# Interface mutations in a minibinder against a bacterial CBS domain protein

The target was a bacterial CBS domain protein.

Target sequence: MDQLITLRTLPASALMQKDYHTIKGSSTVAEALQLMKKTGESGLVVEPRNEDDCYGIVTEKDILEKVIDPGEDLHRDPWNTPVFQIMSKPIISINPSMRIKYALRLMKRTNVRRLTVMEGNKVIGVLNMTDVLHAVEELPVHDDHIAL

Starting binder sequence: MTLEEYKKEFEKLEKEFDELEAKGLDSEEVLQKMSENSMKQINFLSDNKELFIQEPDELYKILAKINRHIEEYGRKYEDKLVDNLEQYHKLKQ

Co-folded model of the target and the binder:
Amino acid sequence: MDQLITLRTLPASALMQKDYHTIKGSSTVAEALQLMKKTGESGLVVEPRNEDDCYGIVTEKDILEKVIDPGEDLHRDPWNTPVFQIMSKPIISINPSMRIKYALRLMKRTNVRRLTVMEGNKVIGVLNMTDVLHAVEELPVHDDHIAL
Amino acid sequence: MTLEEYKKEFEKLEKEFDELEAKGLDSEEVLQKMSENSMKQINFLSDNKELFIQEPDELYKILAKINRHIEEYGRKYEDKLVDNLEQYHKLKQ
């Protein structure tokens, strides 16, 4: 119990992934899929085009819903569709000192599984819901503890 | 309202934000007012998104400015940061 409470008070910078991957908005969906396959990541940060622009994010879900199986929506093909046509922009960003409990609350309220961590105008990491889960998994095991 | 008129009105909100920030981030009253100002920025964009249908670069400029303003007070005002970022998220397409 105390260890889980301590975990939730950690800053986002303590659990964020610093080796996240980025892609340009002008890259194709096929290139995004290849990078996701190579890295094992289900989401990529999309670079701003200039200092007046914001970051975006493209996910496997975006590609599935907007390119692979769009239903009656606009037909696109992965080899000629740029990422900027299907990405989510702006991305939700938090500061590195934001405590995990508030980051989790934000993820719940917005139904997102990852938040970018920004310092100034630059992304310095990505906080994934799975990073929090992995941190819980690394807590000392308690024989009679069956709930998180 | 035209895009040029929107930008002039948005600059007024920015000036108010900058004046609050200049008073220092150690006052909860200042942080609260900055949070309220950034919510006004969010709502002002939300109410006028149609102006940007043919101007995505201008939309992204405004979005980047709003995000930067939210970050300025958010280091010290986490509860209001969550509220403002939730509303900001609704601006995405």

All structures and binding outcomes described here were computed rather than measured.

## E78W

With E78W, predicted binding to the target dropped sharply. In the starting design, Glu78 on binder helix 4 formed a salt bridge with target Arg99, hydrogen-bonded to its backbone and lay against target Tyr102. Tryptophan is bulky and lacks the carboxylate for these polar interactions, which may explain why the mutant could not be placed reliably on the target.

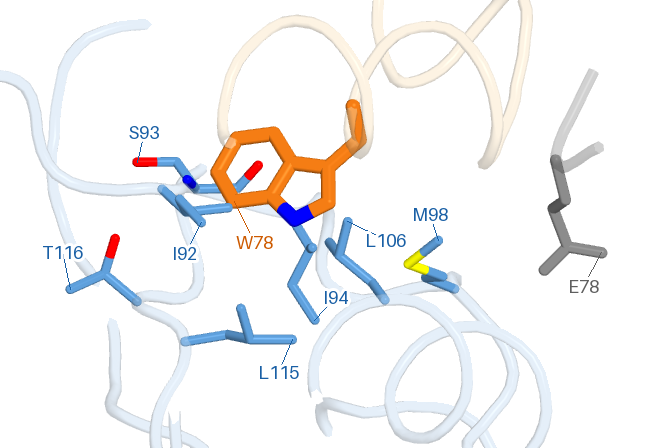
E78W laid onto the earlier design's pose near target Ile92, Met98 and Leu106, with the old side chain gray, the new one orange and target residues blue. The close-ups each come from a single predicted structure, whose polar contacts are dashed; the text goes by what most predictions agree on, which may be fewer bonds.

## D57E

Against the current lead, still the starting design, the D57E mutant lost heavily on predicted affinity. Asp57 on binder helix 3 had formed a salt bridge with target Arg49, whereas the mutant had no dependable binding mode. Glutamate keeps the charge but adds a methylene group, suggesting that side-chain length mattered here.

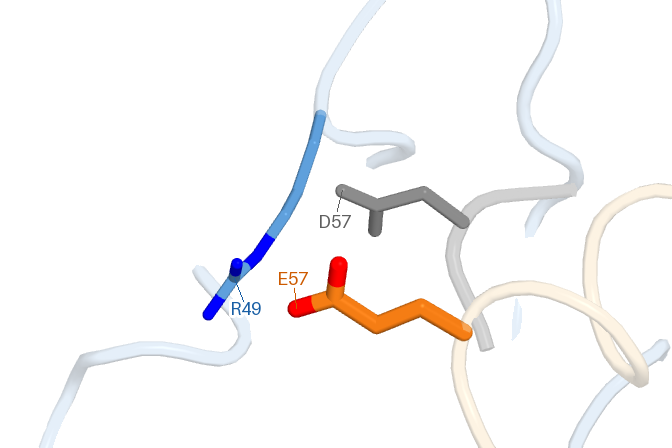
D57E beside target Arg49.

## E78K

The E78K mutant was discarded, as it was predicted to bind far worse than the current lead. It put a positive charge where binder Glu78 had paired with target Arg99, and no convincing complex emerged. Repulsion may have contributed, but neutral tryptophan had also fared badly, pointing to the lost carboxylate as the common cause.

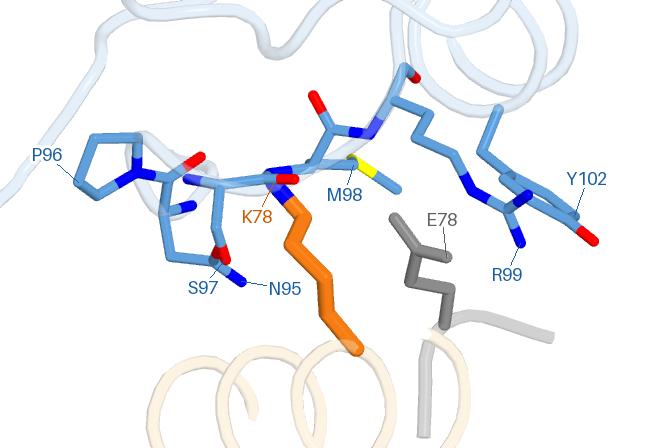
E78K superimposed on the earlier design's pose, with target Ser97, Met98, Arg99 and Tyr102.

## E78I

Put simply, E78I made the binder hold the target much less tightly in the model. Isoleucine offers nonpolar surface but cannot reproduce the salt bridge or backbone hydrogen bond to target Arg99, and the mutant's placement was uncertain. Aromatic, basic and aliphatic replacements had all been costly, consistent with a need for the acidic group of binder Glu78.

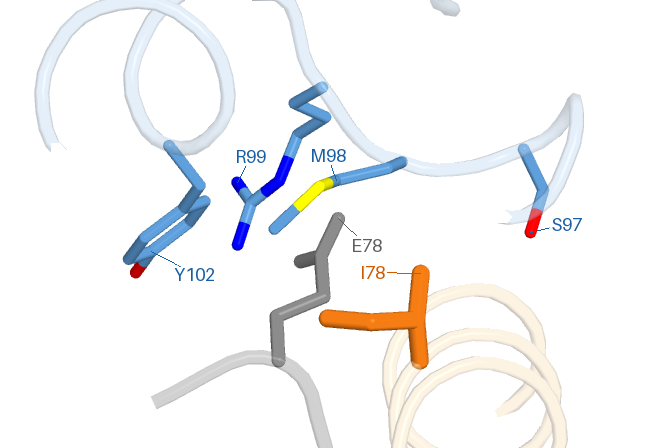
E78I overlaid on the earlier design's pose near target Ser97, Met98, Arg99 and Tyr102.

## R68V

When R68V was modelled, the complex was strongly destabilized, and the starting design remained the current lead. Arg68 on binder helix 3 had only grazed target Asn121, yet the mutant found no well-defined position on the target. So slight a contact did not explain the loss, although β-branched valine may have weakened the helix.

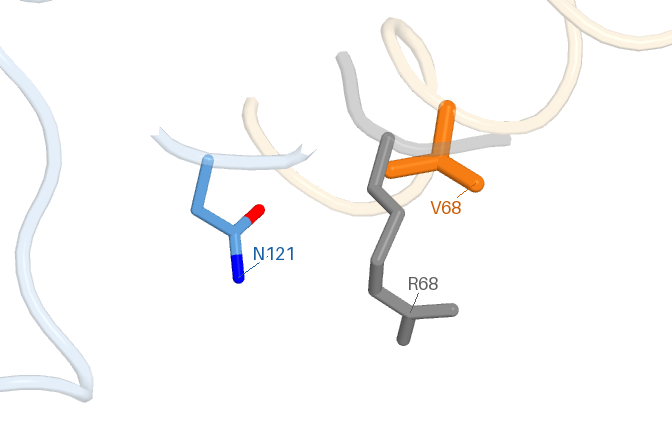
R68V near target Asn121.

## K92F

Benchmarked against the current lead, the K92F mutant ranked far higher for predicted binding and replaced it. Lys92, near the end of binder helix 4, had merely brushed target Ser88, Lys89 and Pro90, whereas phenylalanine packed against Pro90. Binder Leu85 also gained contact with target Ile92, and binder His89 with target Val112. An aromatic ring probably suited the nonpolar proline better than a flexible, charged chain, helping the helix to settle.

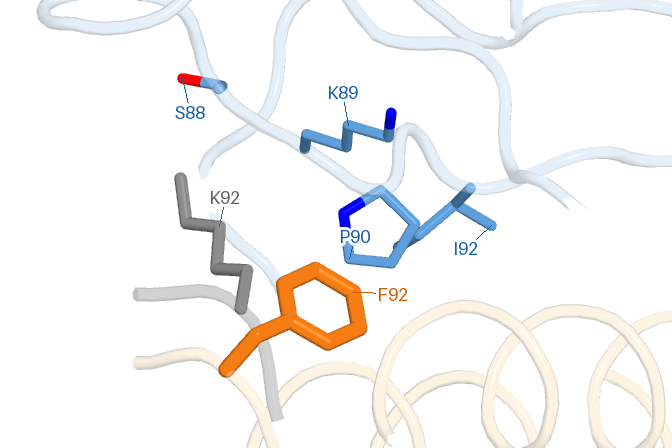
K92F with target Ser88, Lys89, Pro90 and Ile92.

## Y88L

When Y88L was added to the K92F design, computed binding fell steeply, and the mutation was not kept. Tyr88 on binder helix 4 had touched target Pro90 only lightly, and leucine made no persistent target contact. Binder Asn67 also lost its hydrogen bond to the backbone of target Ser93, and binder His89 parted from target Val112. The ring may therefore have supported the surrounding interface more than its own contact suggested.

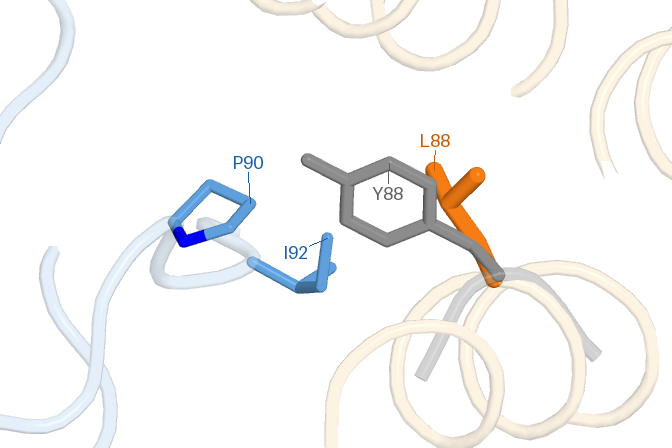
Y88L near target Pro90 and Ile92.

## E71N

The E71N mutant won on predicted affinity and became the current lead, with K92F retained. Glu71 on binder helix 3 had rested against target Ile94 and hydrogen-bonded to target Asn95. Asparagine still engaged both, packed against Asn95 and added a hydrogen bond to the backbone of target Ser93. Its shorter amide can donate as well as accept hydrogen bonds, which plausibly suited this stretch of backbone. Elsewhere, binder Lys61 gained a salt bridge with target Asp52.

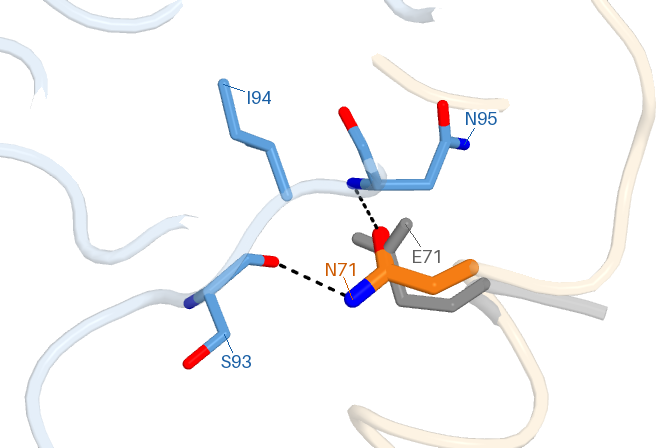
E71N alongside target Ser93, Ile94 and Asn95.

## D83W

The D83W mutant brought no clear gain or loss in predicted binding and was set aside. Asp83 on binder helix 4 had formed a salt bridge with target Arg109, while tryptophan found no lasting partner. Binder Arg68 gained contact with target Asn121. The bridge appeared dispensable, perhaps because binder Glu86 also paired with target Arg109.

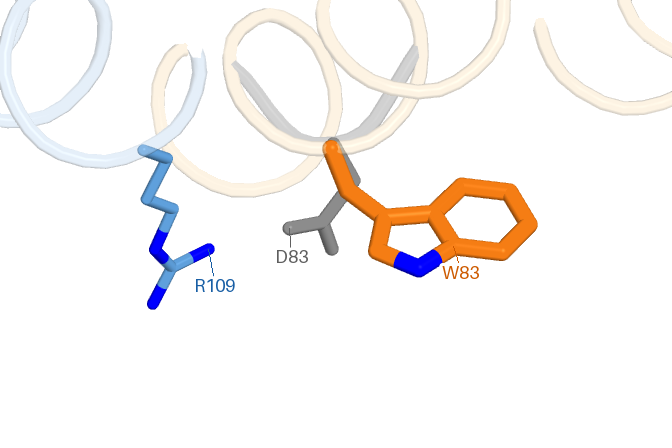
D83W beside target Arg109.

## Y60L

With Y60L, the binder was expected to hold the target about as tightly as before, leaving the current lead unchanged. Tyr60 on binder helix 3 had covered target Cys54, Lys89 and Pro90, and leucine reached only Cys54 and Lys89. A smaller hydrophobic side chain seemed sufficient for this patch.

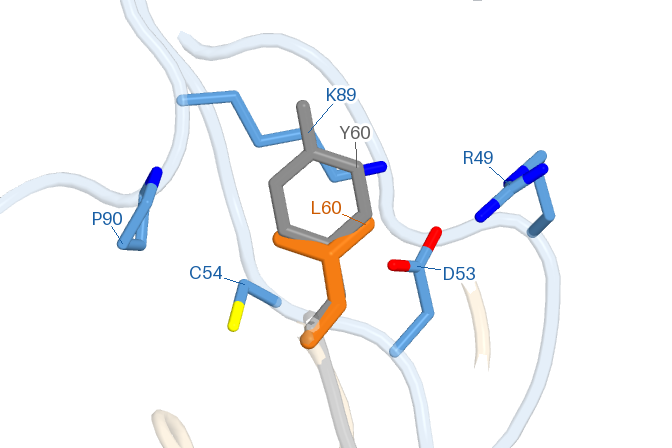
Y60L among target Arg49, Asp53, Cys54, Lys89 and Pro90.

## E86M

When E86M was modelled, the stability of the complex was essentially unaffected, and the mutation was not retained. Glu86 on binder helix 4 had contacted target Thr110 and formed a salt bridge with target Arg109, whereas methionine simply lay against Arg109. Binder Asp79 gained contact with target Tyr102, while binder Val82 lost contact with target Arg109. Nonpolar packing may have offset the missing charge pair.

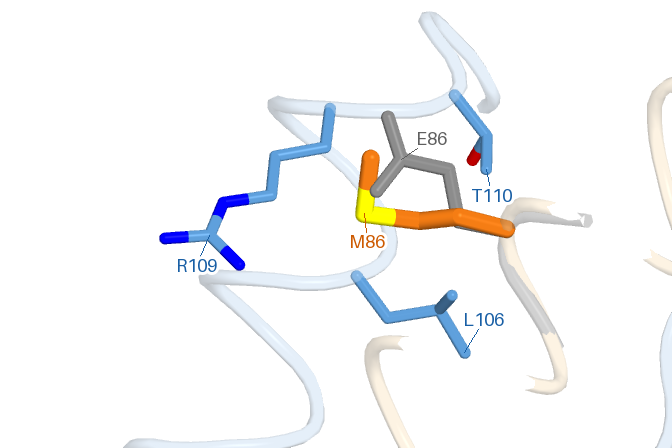
E86M with target Leu106, Arg109 and Thr110.

## R75E

The R75E mutant ranked about level with the current lead for predicted binding and did not displace it. Arg75 on binder helix 3 had skimmed target Ser97 and Arg99, and glutamate settled against Ser97. However, binder Lys61 lost its salt bridge with target Asp52, and binder Asn71 its hydrogen bond to the backbone of target Asn95. These changes may have cancelled out, or each may have mattered little.

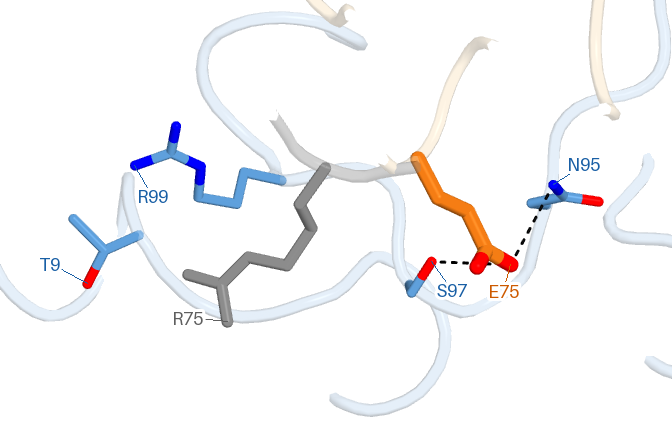
R75E near target Asn95, Ser97 and Arg99.

## L81A

With L81A, predicted binding rose, and the mutation joined K92F and E71N in the current lead. Leu81 on binder helix 4 had packed against target Met98, which alanine scarcely reached. Binder Tyr88 gained contact with target Ile92, while binder Asn71 lost its hydrogen bond to the backbone of target Asn95. The contacts alone did not explain the gain, but a small, helix-favoring residue may have let helix 4 sit more comfortably.

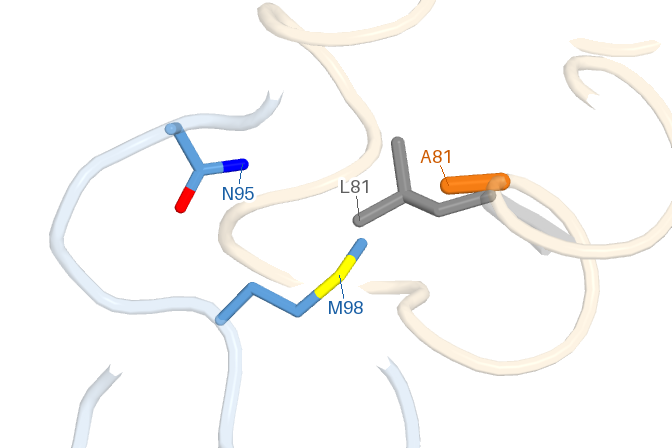
L81A with target Asn95 and Met98.

## N67Q

The N67Q mutant roughly tied with the current lead on computed affinity and was not carried forward. Asn67 on binder helix 3 had hydrogen-bonded to the backbone of target Ser93. The longer glutamine kept that bond, added another to the backbone of target Ile91 and touched target Ile92. Possibly offsetting this, the backbone of binder Asn71 lost its hydrogen bond to target Asn95, and binder Tyr88 lost contact with target Ile92.

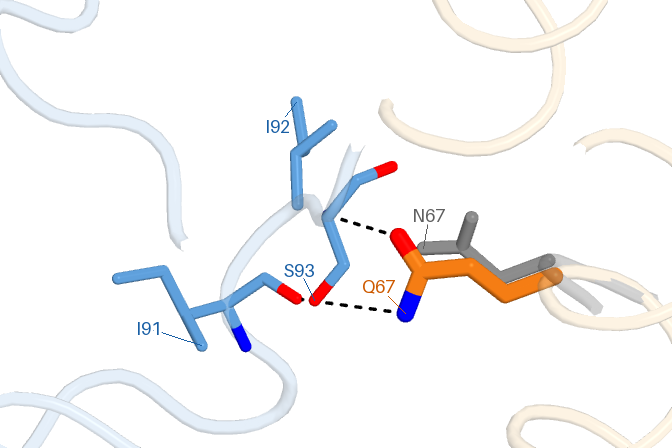
N67Q alongside target Ile91, Ile92 and Ser93.

## D79L

The D79L mutant offered neither a clear advantage nor a penalty in predicted binding, so the current lead stood. Asp79 on binder helix 4 had made only glancing contact with target Tyr102 and Arg105, whereas leucine packed against Tyr102. This position may have been too peripheral for the added hydrophobic contact to matter.

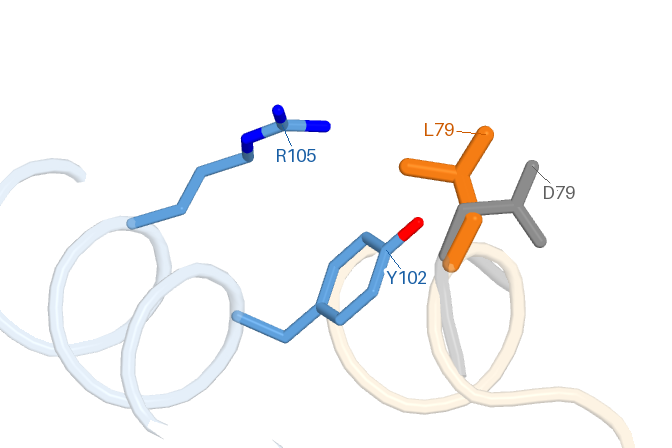
D79L near target Tyr102 and Arg105.

## The design carrying E71N, L81A and K92F

The best design overall combined E71N, L81A and K92F. It ranked far above the starting design for predicted binding, and its interface was modelled with confidence.

Final binder sequence: MTLEEYKKEFEKLEKEFDELEAKGLDSEEVLQKMSENSMKQINFLSDNKELFIQEPDELYKILAKINRHINEYGRKYEDKAVDNLEQYHKLFQ

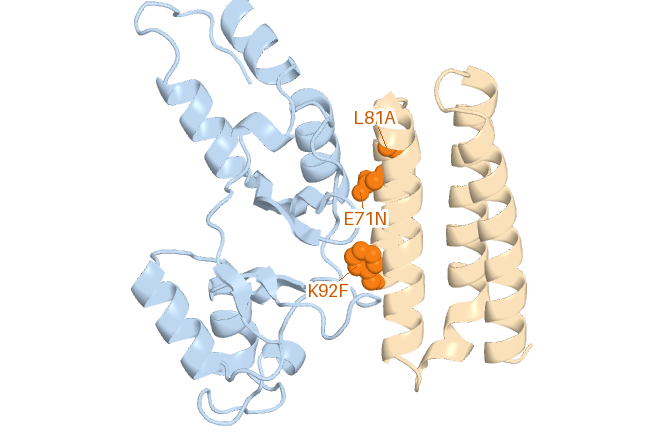
The whole final complex, with the target pale blue, the binder pale orange and the side chains introduced by E71N, L81A and K92F as orange spheres.

## What the predictions favored against this target

The predictions favored a binder that combined specific polar contacts with nonpolar packing along helices 3 and 4. The main charged anchors appeared to be binder Glu78, facing target Arg99, and the short acid Asp57, facing target Arg49. Neutral amides suited the target backbone around Ser93, with asparagine preferred over glutamate at binder position 71 and either asparagine or glutamine accepted at 67.

Near target Pro90 and Ile92, the models preferred aromatic side chains at binder positions 88 and 92, together with a small residue farther along the helix at 81. Binder Leu63, Val82, Leu85 and His89 also packed against the target, although their importance was not tested. Binder positions 60, 75, 79, 83 and 86 each tolerated the single replacement tried, without predicted benefit.

The changes to avoid in the binder were removing the acid at 78, lengthening it at 57, and replacing Arg68 with valine or Tyr88 with leucine. Those at 68 and 88 showed that a residue with little direct contact could still matter greatly to predicted binding.